Student: The target is a DUF2158 domain-containing protein: MSFEPGDTVQLKSGGPLMTVEQVGKAAMTGEDTVWCVWFEKVGSRQARQEATFRPTSLEKSSPSYGGSFSVSRA

The starting nanobody, numbered sequentially, is: QVQLVESGGGLVQAGGSLRLSCAASRYTSSRYVSAWFRRAPGKEREFVAAINWSGGRTYYADSVKGRFTISRDHAKNTVSLQMNSLRPEDTAVYYCAIAETPYDDVPIERLKYWGQGTRVTVSA

The predicted pose of the binder on its target:
């Protein structure tokens, strides 16, 4: 349940893969918080998105490259 | 370099009101979070209230909800804390802090600009 800057994460309920930028207690809530960034494609452009999450809403996740085609033969 | 000047502290009887103000001497970014913290003698600094750079989101510690109101004066570049129904347990030095951030909130450790504090004493 601990996160570090640079981790890749996803909401437990689903959603885009995100990168953790910061972790710590938020000034406005006083609660443990994870700051995330990701990009969304809009046509030919990418828009930078950012949001905050409670650690309990996130799970570590990796890009789909974790299973290479060579691994699948085993 | 941002300088913060707090004002409005003082001695007040329980049930009374005070209004704290925090003025920034320099304002080079439109995106920042402003927050009030307080430190009572012998206790850790605790969060009181915060307001984001748009002014659309505010948050209050449970101990002050319904009694304190944080607000921005966009024309004067000030953030104020209206404190009503004051109690002796509100006695503390109150600090204003800000951080520039693209986010609506910020880690407390990233609050780099702090005022010197203003003392509030609430007598029984």
């Amino acid at each position: 349940m601990s996160f570090e800057p640079g981790d890749t994460v996803q909401l437990k309920s689903g959603g885009p893969l995100m990168t953790v930028e910061q972790v710590g207690k938020a000034a406005m809530t006083g609660e443990d918080t994870v700051w995330c960034v990701w990009f969304e494609k809009v046509g030919s452009r990418q828009a930078r998105q950012e949001a905050t999450f409670r650690p309990t809403s996130l799970e570590k996740s990796s890009p789909s490259y974790g299973g290479s085609f060579s691994v699948s033969r085993a | 370099q941002v300088q913060l000047v707090e004002s409005g502290g003082g001695l007040v009887q329980a049930g009374g009101s005070l209004r704290l103000s925090c003025a920034a001497s320099r304002y080079t970014s439109s995106r920042y979070v402003s927050a009030w913290f307080r430190r009572a003698p012998g206790k850790e600094r605790e969060f009181v209230a915060a307001i984001n750079w748009s002014g659309g989101r505010t948050y209050y510690a449970d101990s002050v909800k319904g009694r304190f109101t944080i607000s921005r004066d966009h024309a004067k570049n000030t953030v104020s804390l209206q404190m009503n129904s004051l109690r002796p347990e509100d006695t503390a030095v109150y600090y204003c802090a800000i951080a520039e951030t693209p986010y609506d909130d910020v880690p407390i450790e990233r609050l780099k600009y702090w005022g010197q504090g203003t003392r509030v004493t609430v007598s029984a």

All structures and binding outcomes here are computed predictions, not measurements.

Does the binder change D105V raise, lower or preserve binding?

Tutor: It raises predicted binding. In CDR3, aspartate hydrogen-bonds to the backbone of target A27 and M28. Valine gives up those bonds, still rests against A26 and M28, and adds packing on W35, suggesting that this spot prefers a nonpolar side chain. Binder P102 and Y103 also gain contacts, while I108 loses some. This candidate becomes the reference.

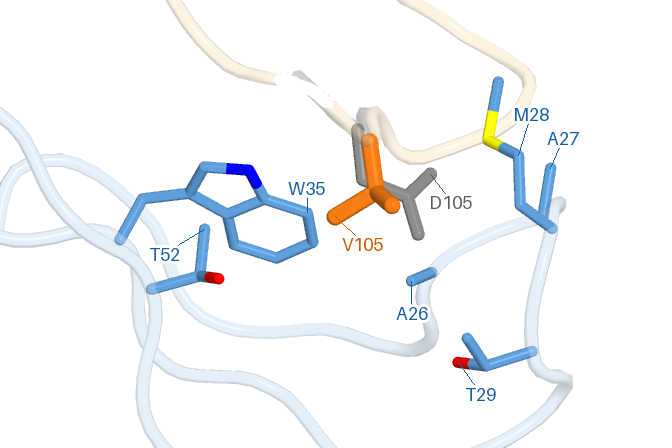
D105V, with the old side chain gray, the new one orange, and target residues including A26, M28 and W35 blue. Only one of the repeated predictions is pictured each time, with dashes for its possible hydrogen bonds; the text goes by what most predictions agree on, which may be fewer bonds.

Student: Is S34T+V105D an upgrade over the reference?

Tutor: No, it's a predicted downgrade. Binder position 34, in CDR1, makes no lasting contact either way. Aspartate recovers its hydrogen bonds but loses valine's packing on target W35, and binder Y103 loses its bond to the target's C36 backbone. The reversal is the likelier cause.

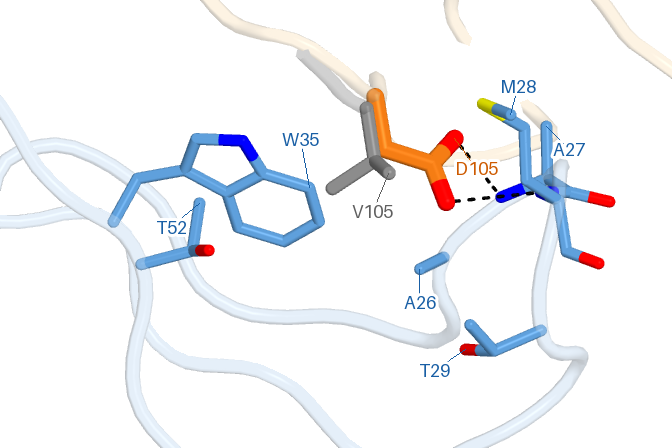
V105D beside target A26, A27, M28 and W35.

Student: Suppose G56S+L111F is introduced. Is binding predicted to drop?

Tutor: No, it's predicted to rise. Binder position 56, in CDR2, stays out of contact. In CDR3, L111 has no steady partner, whereas phenylalanine reaches target M28. Aromatic rings pack well against methionine, which may explain the gain, though neither change is tested alone. Both carry forward.

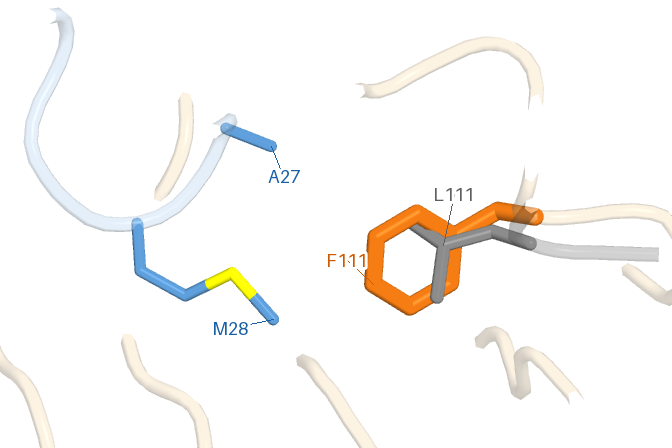
L111F beside target A27 and M28.

Student: What's the binding verdict on I108Q+E109D?

Tutor: Unfavorable: weaker predicted binding. Either residue at binder position 108 only grazes target A27, and neither acid at 109 holds a contact. The contacts don't explain this loss.

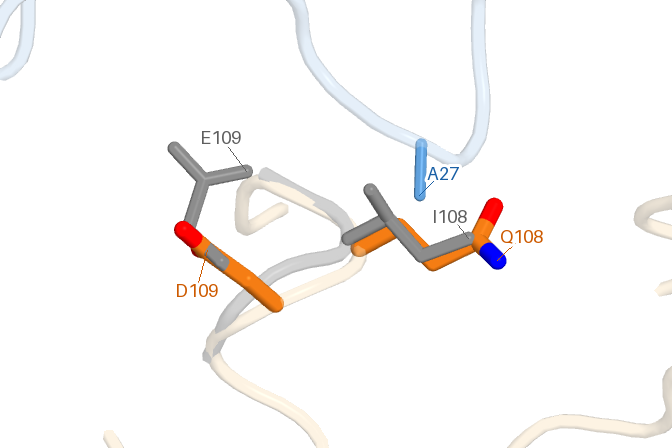
I108Q+E109D near target A27.

Student: Does P102E+Y103F raise, lower or preserve binding?

Tutor: It lowers predicted binding. In CDR3, P102 lies against target E50, so glutamate there brings two negative charges together. Phenylalanine at 103 still packs on target W35, E50, A51 and T52, but lacks tyrosine's hydrogen bonds to E21 and the C36 backbone. Both the repulsion and the missing hydroxyl could contribute.

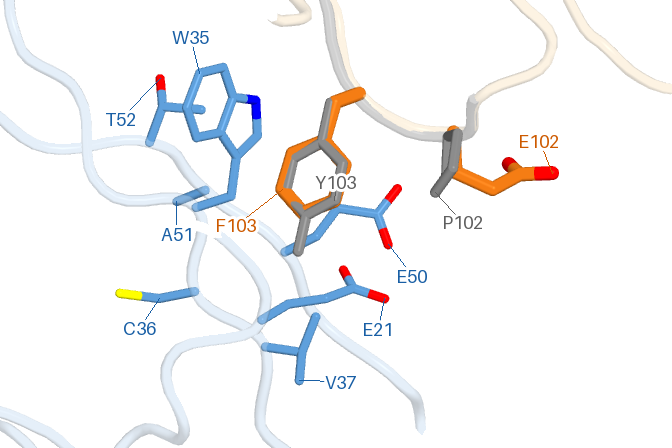
P102E+Y103F among target E21, W35, C36 and E50.

Student: Is R31D+V105P an upgrade?

Tutor: No, it's a large predicted downgrade, with no reliable placement of the binder. In the reference, R31 of CDR1 forms a salt bridge with target E50, which aspartate would repel. The backbone of binder V105 hydrogen-bonds to target W35, and proline could distort that geometry. Either might be responsible.

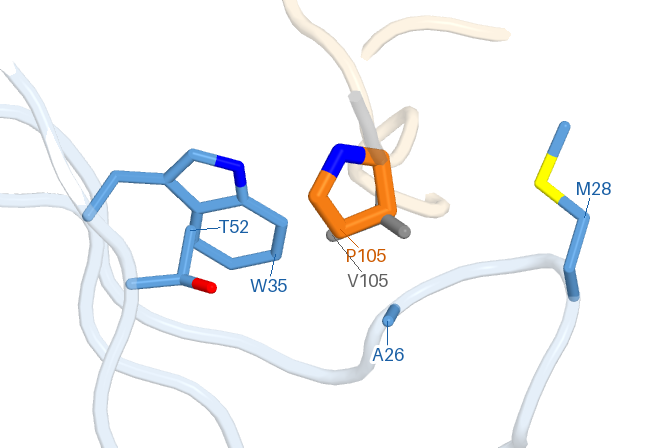
V105P beside target A26, M28, W35 and T52.

Student: With P107M+I108Y, is binding predicted to drop?

Tutor: Yes, it's predicted to drop sharply, and the binding arrangement becomes uncertain. Binder P107 sits against target Q22 and W35, while I108 just brushes A27. Replacing proline may loosen CDR3, and tyrosine may be hard to accommodate, but their effects can't be separated.

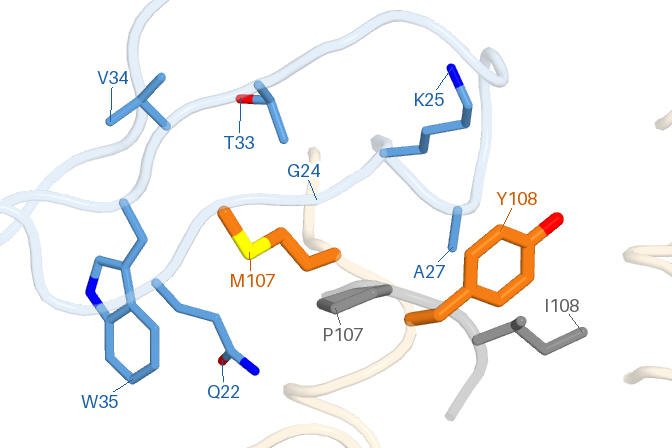
P107M+I108Y near target Q22, K25, A27 and W35.

Student: What's the verdict on R31H+V105W?

Tutor: Unfavorable: far weaker predicted binding, without a trustworthy complex. Histidine, being mostly neutral, is a poor substitute in the salt bridge to target E50. Tryptophan probably overfills the space valine occupies among target A26, M28, W35 and T52.

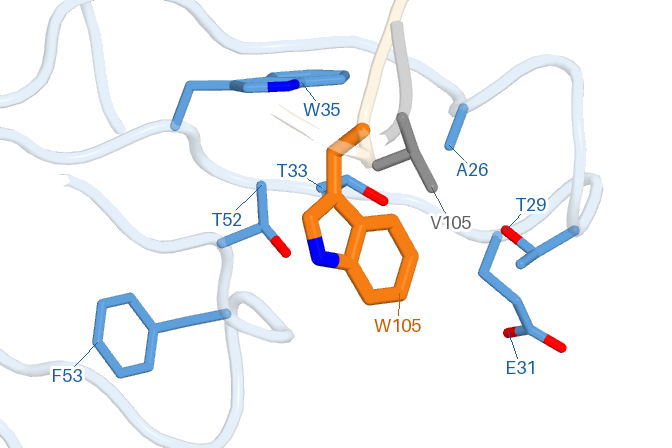
V105W laid onto the reference pose, near target A26, T33, W35 and T52.

Student: Does Y103R+V105D+P107L raise, lower or preserve binding?

Tutor: It greatly lowers predicted binding, and no clear pose emerges. All three original binder residues touch target W35. Introducing two charges and removing a rigid proline plausibly dismantles the packing around that ring.

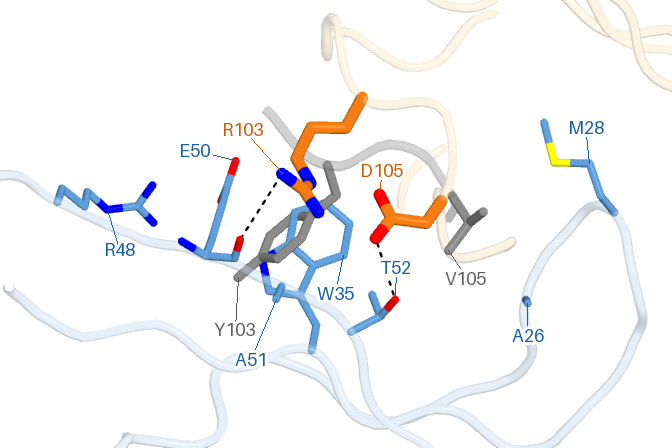
Y103R+V105D among target M28, W35, R48 and E50.

Student: Is Y103H+V105Y+V106K an upgrade over the reference?

Tutor: No, it's a steep predicted downgrade, leaving the new contacts unknown. Histidine may not reach Y103's partners, target E21 and C36, and tyrosine may crowd position 105. Binder V106 pairs backbone to backbone with target A27, a bond lysine could keep only if the loop stays in place.

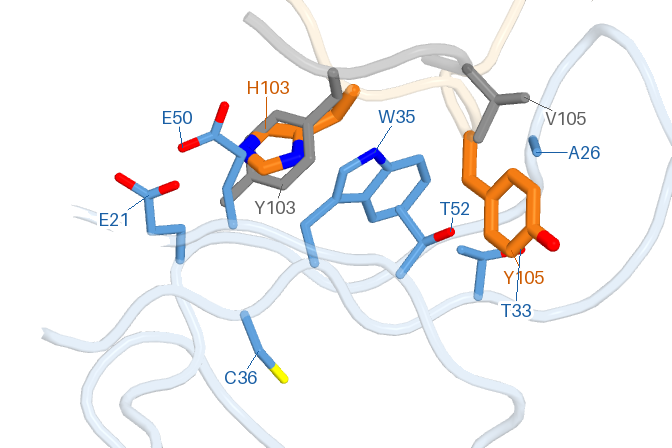
Y103H+V105Y laid onto the reference pose, near target E21, A26, W35 and C36.

Student: Assume P102A+V105F+I108F goes in. Is binding predicted to drop?

Tutor: Yes, it's predicted to fall a long way, with no dependable docking. Alanine offers less surface to target E50 than proline does, and both phenylalanines add bulk. Crowding at binder position 105 would fit the other aromatic residues tried there, although each comes with additional changes.

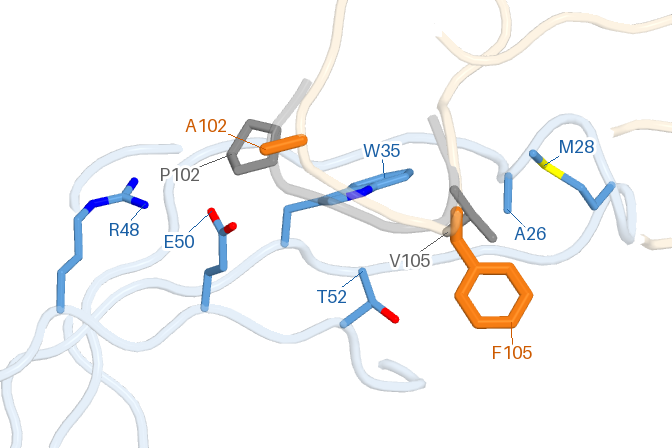
P102A+V105F among target A26, M28, W35 and E50.

Student: What's the binding verdict on Y103S?

Tutor: Unfavorable: much weaker predicted binding, and the binder has no convincing position. Serine keeps a hydroxyl but lacks the ring that covers target W35, E50, A51 and T52. It is probably also too short to reach E21 and C36. This single change shows how much the modelled interface depends on Y103.

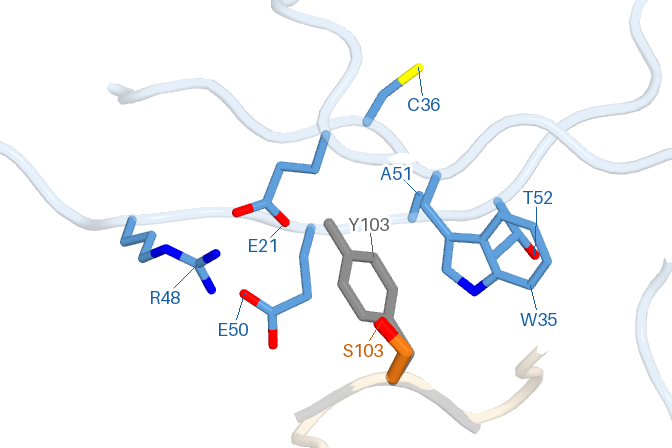
Y103S laid onto the reference pose, near target E21, W35, C36 and E50.

Student: Does F111R raise, lower or preserve binding?

Tutor: It lowers predicted binding severely, leaving the complex unresolved. Binder F111 leans on target M28. Arginine replaces that ring with a flexible, charged side chain, which likely suits this nonpolar patch poorly.

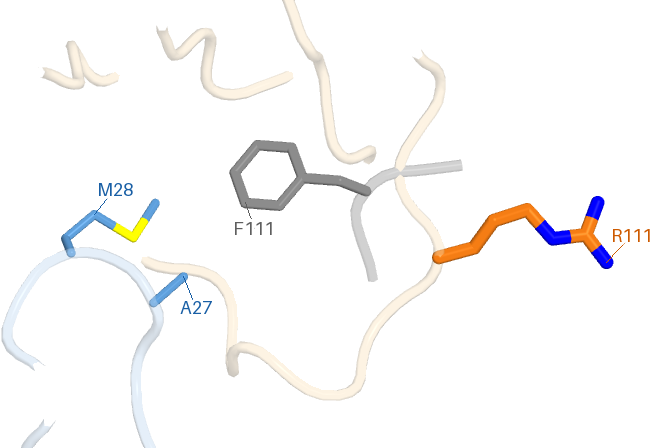
F111R laid onto the reference pose, beside target A27 and M28.

Student: Is V105L+I108Q+R110G an upgrade?

Tutor: Yes, it's a predicted upgrade. Leucine keeps the contacts with target A26, M28 and T52 and the backbone hydrogen bond to W35, though it no longer packs on W35. Where I108 only skims A27, Q108 lies against target K25 and A27 and makes a backbone-to-backbone bond with K25. Glycine gives up R110's hydrogen bond to target Q22, and binder V33 loses its packing on M28.

Glycine's flexibility may let the loop settle differently, since I108Q gains no such contacts when paired with E109D. No single change can take the credit, and all three enter the reference.

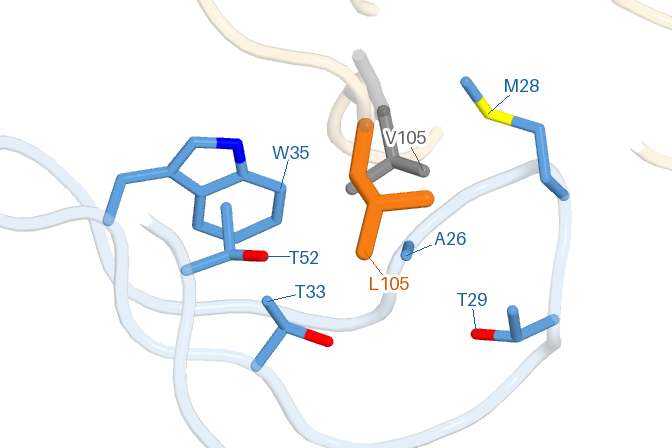
V105L among target A26, M28, W35 and T52.

Student: Suppose V33L+Q108P is introduced. Is binding predicted to drop?

Tutor: Yes, it's predicted to drop. Leucine in CDR1 makes fuller contact with target M28 than valine does. Proline, however, keeps only A27 and loses both the packing and the backbone bond with target K25. It has no amide hydrogen to donate, and losing K25 plausibly outweighs the added contact.

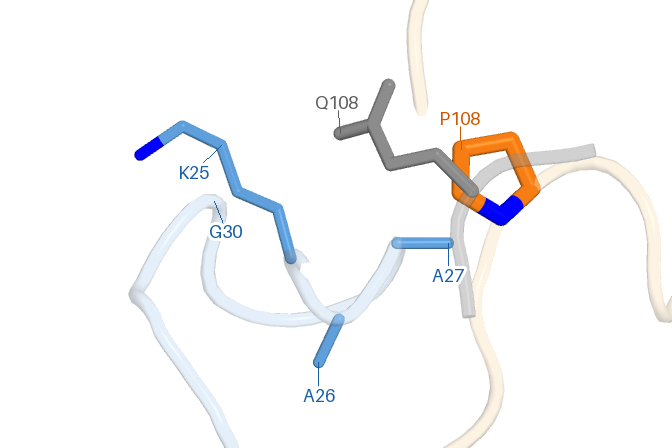
Q108P beside target K25, A26, A27 and G30.

Student: What's the verdict on Y103R alone?

Tutor: Unfavorable: far weaker predicted binding. Arginine forms salt bridges with target E21 and E50 and still touches W35, but it approaches the positive R48 and loses tyrosine's contacts with C36, A51 and T52. Binder R31 and P102 also lose target E50, and P107 loses Q22. The new charge pairs apparently can't replace tyrosine's fit.

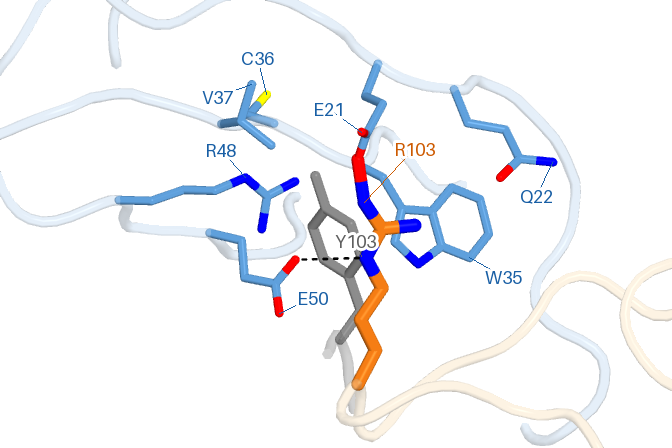
Y103R among target E21, W35, R48 and E50.

Student: Which design comes out best?

Tutor: The one carrying G56S+D105L+I108Q+R110G+L111F relative to the start. It has a confidently modelled interface and is predicted to bind far better than the starting nanobody.

Its sequence is: QVQLVESGGGLVQAGGSLRLSCAASRYTSSRYVSAWFRRAPGKEREFVAAINWSGSRTYYADSVKGRFTISRDHAKNTVSLQMNSLRPEDTAVYYCAIAETPYDLVPQEGFKYWGQGTRVTVSA

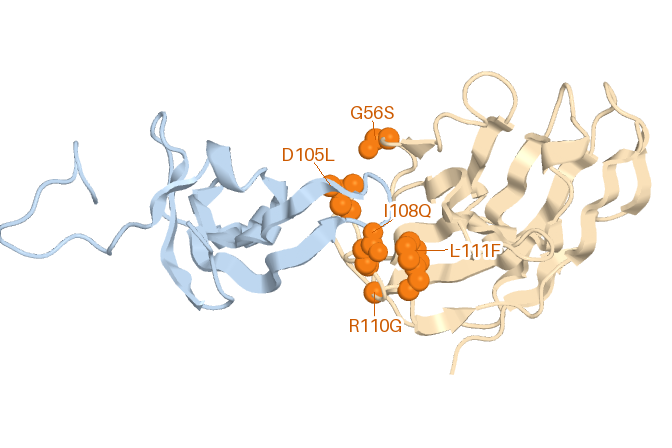
The final complex, with the target pale blue, the binder pale orange, and side chains that differ from the start as orange spheres.

Student: What does this target want from a binder?

Tutor: The predictions favor an interface carried mainly by CDR3. Tyrosine suits position 103, covering target W35 and its neighbors while hydrogen-bonding to E21 and C36. Position 105 favors an aliphatic side chain, valine or leucine, against target A26, M28 and T52. Binder P107 rests on Q22 and W35, and the backbones at 106 and 108 pair with target A27 and K25.

Around that core, target M28 takes hydrophobic partners, including binder F47, A50 and Y59, with F111 ending up against neighboring A27. Target E50 is met by binder R31's positive charge and P102's ring.

The predictions argue most directly against replacing Y103, or having aspartate at 105 or arginine at 111. Less certainly, because the evidence comes from combined changes, they disfavor aromatics or proline at 105, replacing P107, proline at 108, and acidic side chains facing target E50.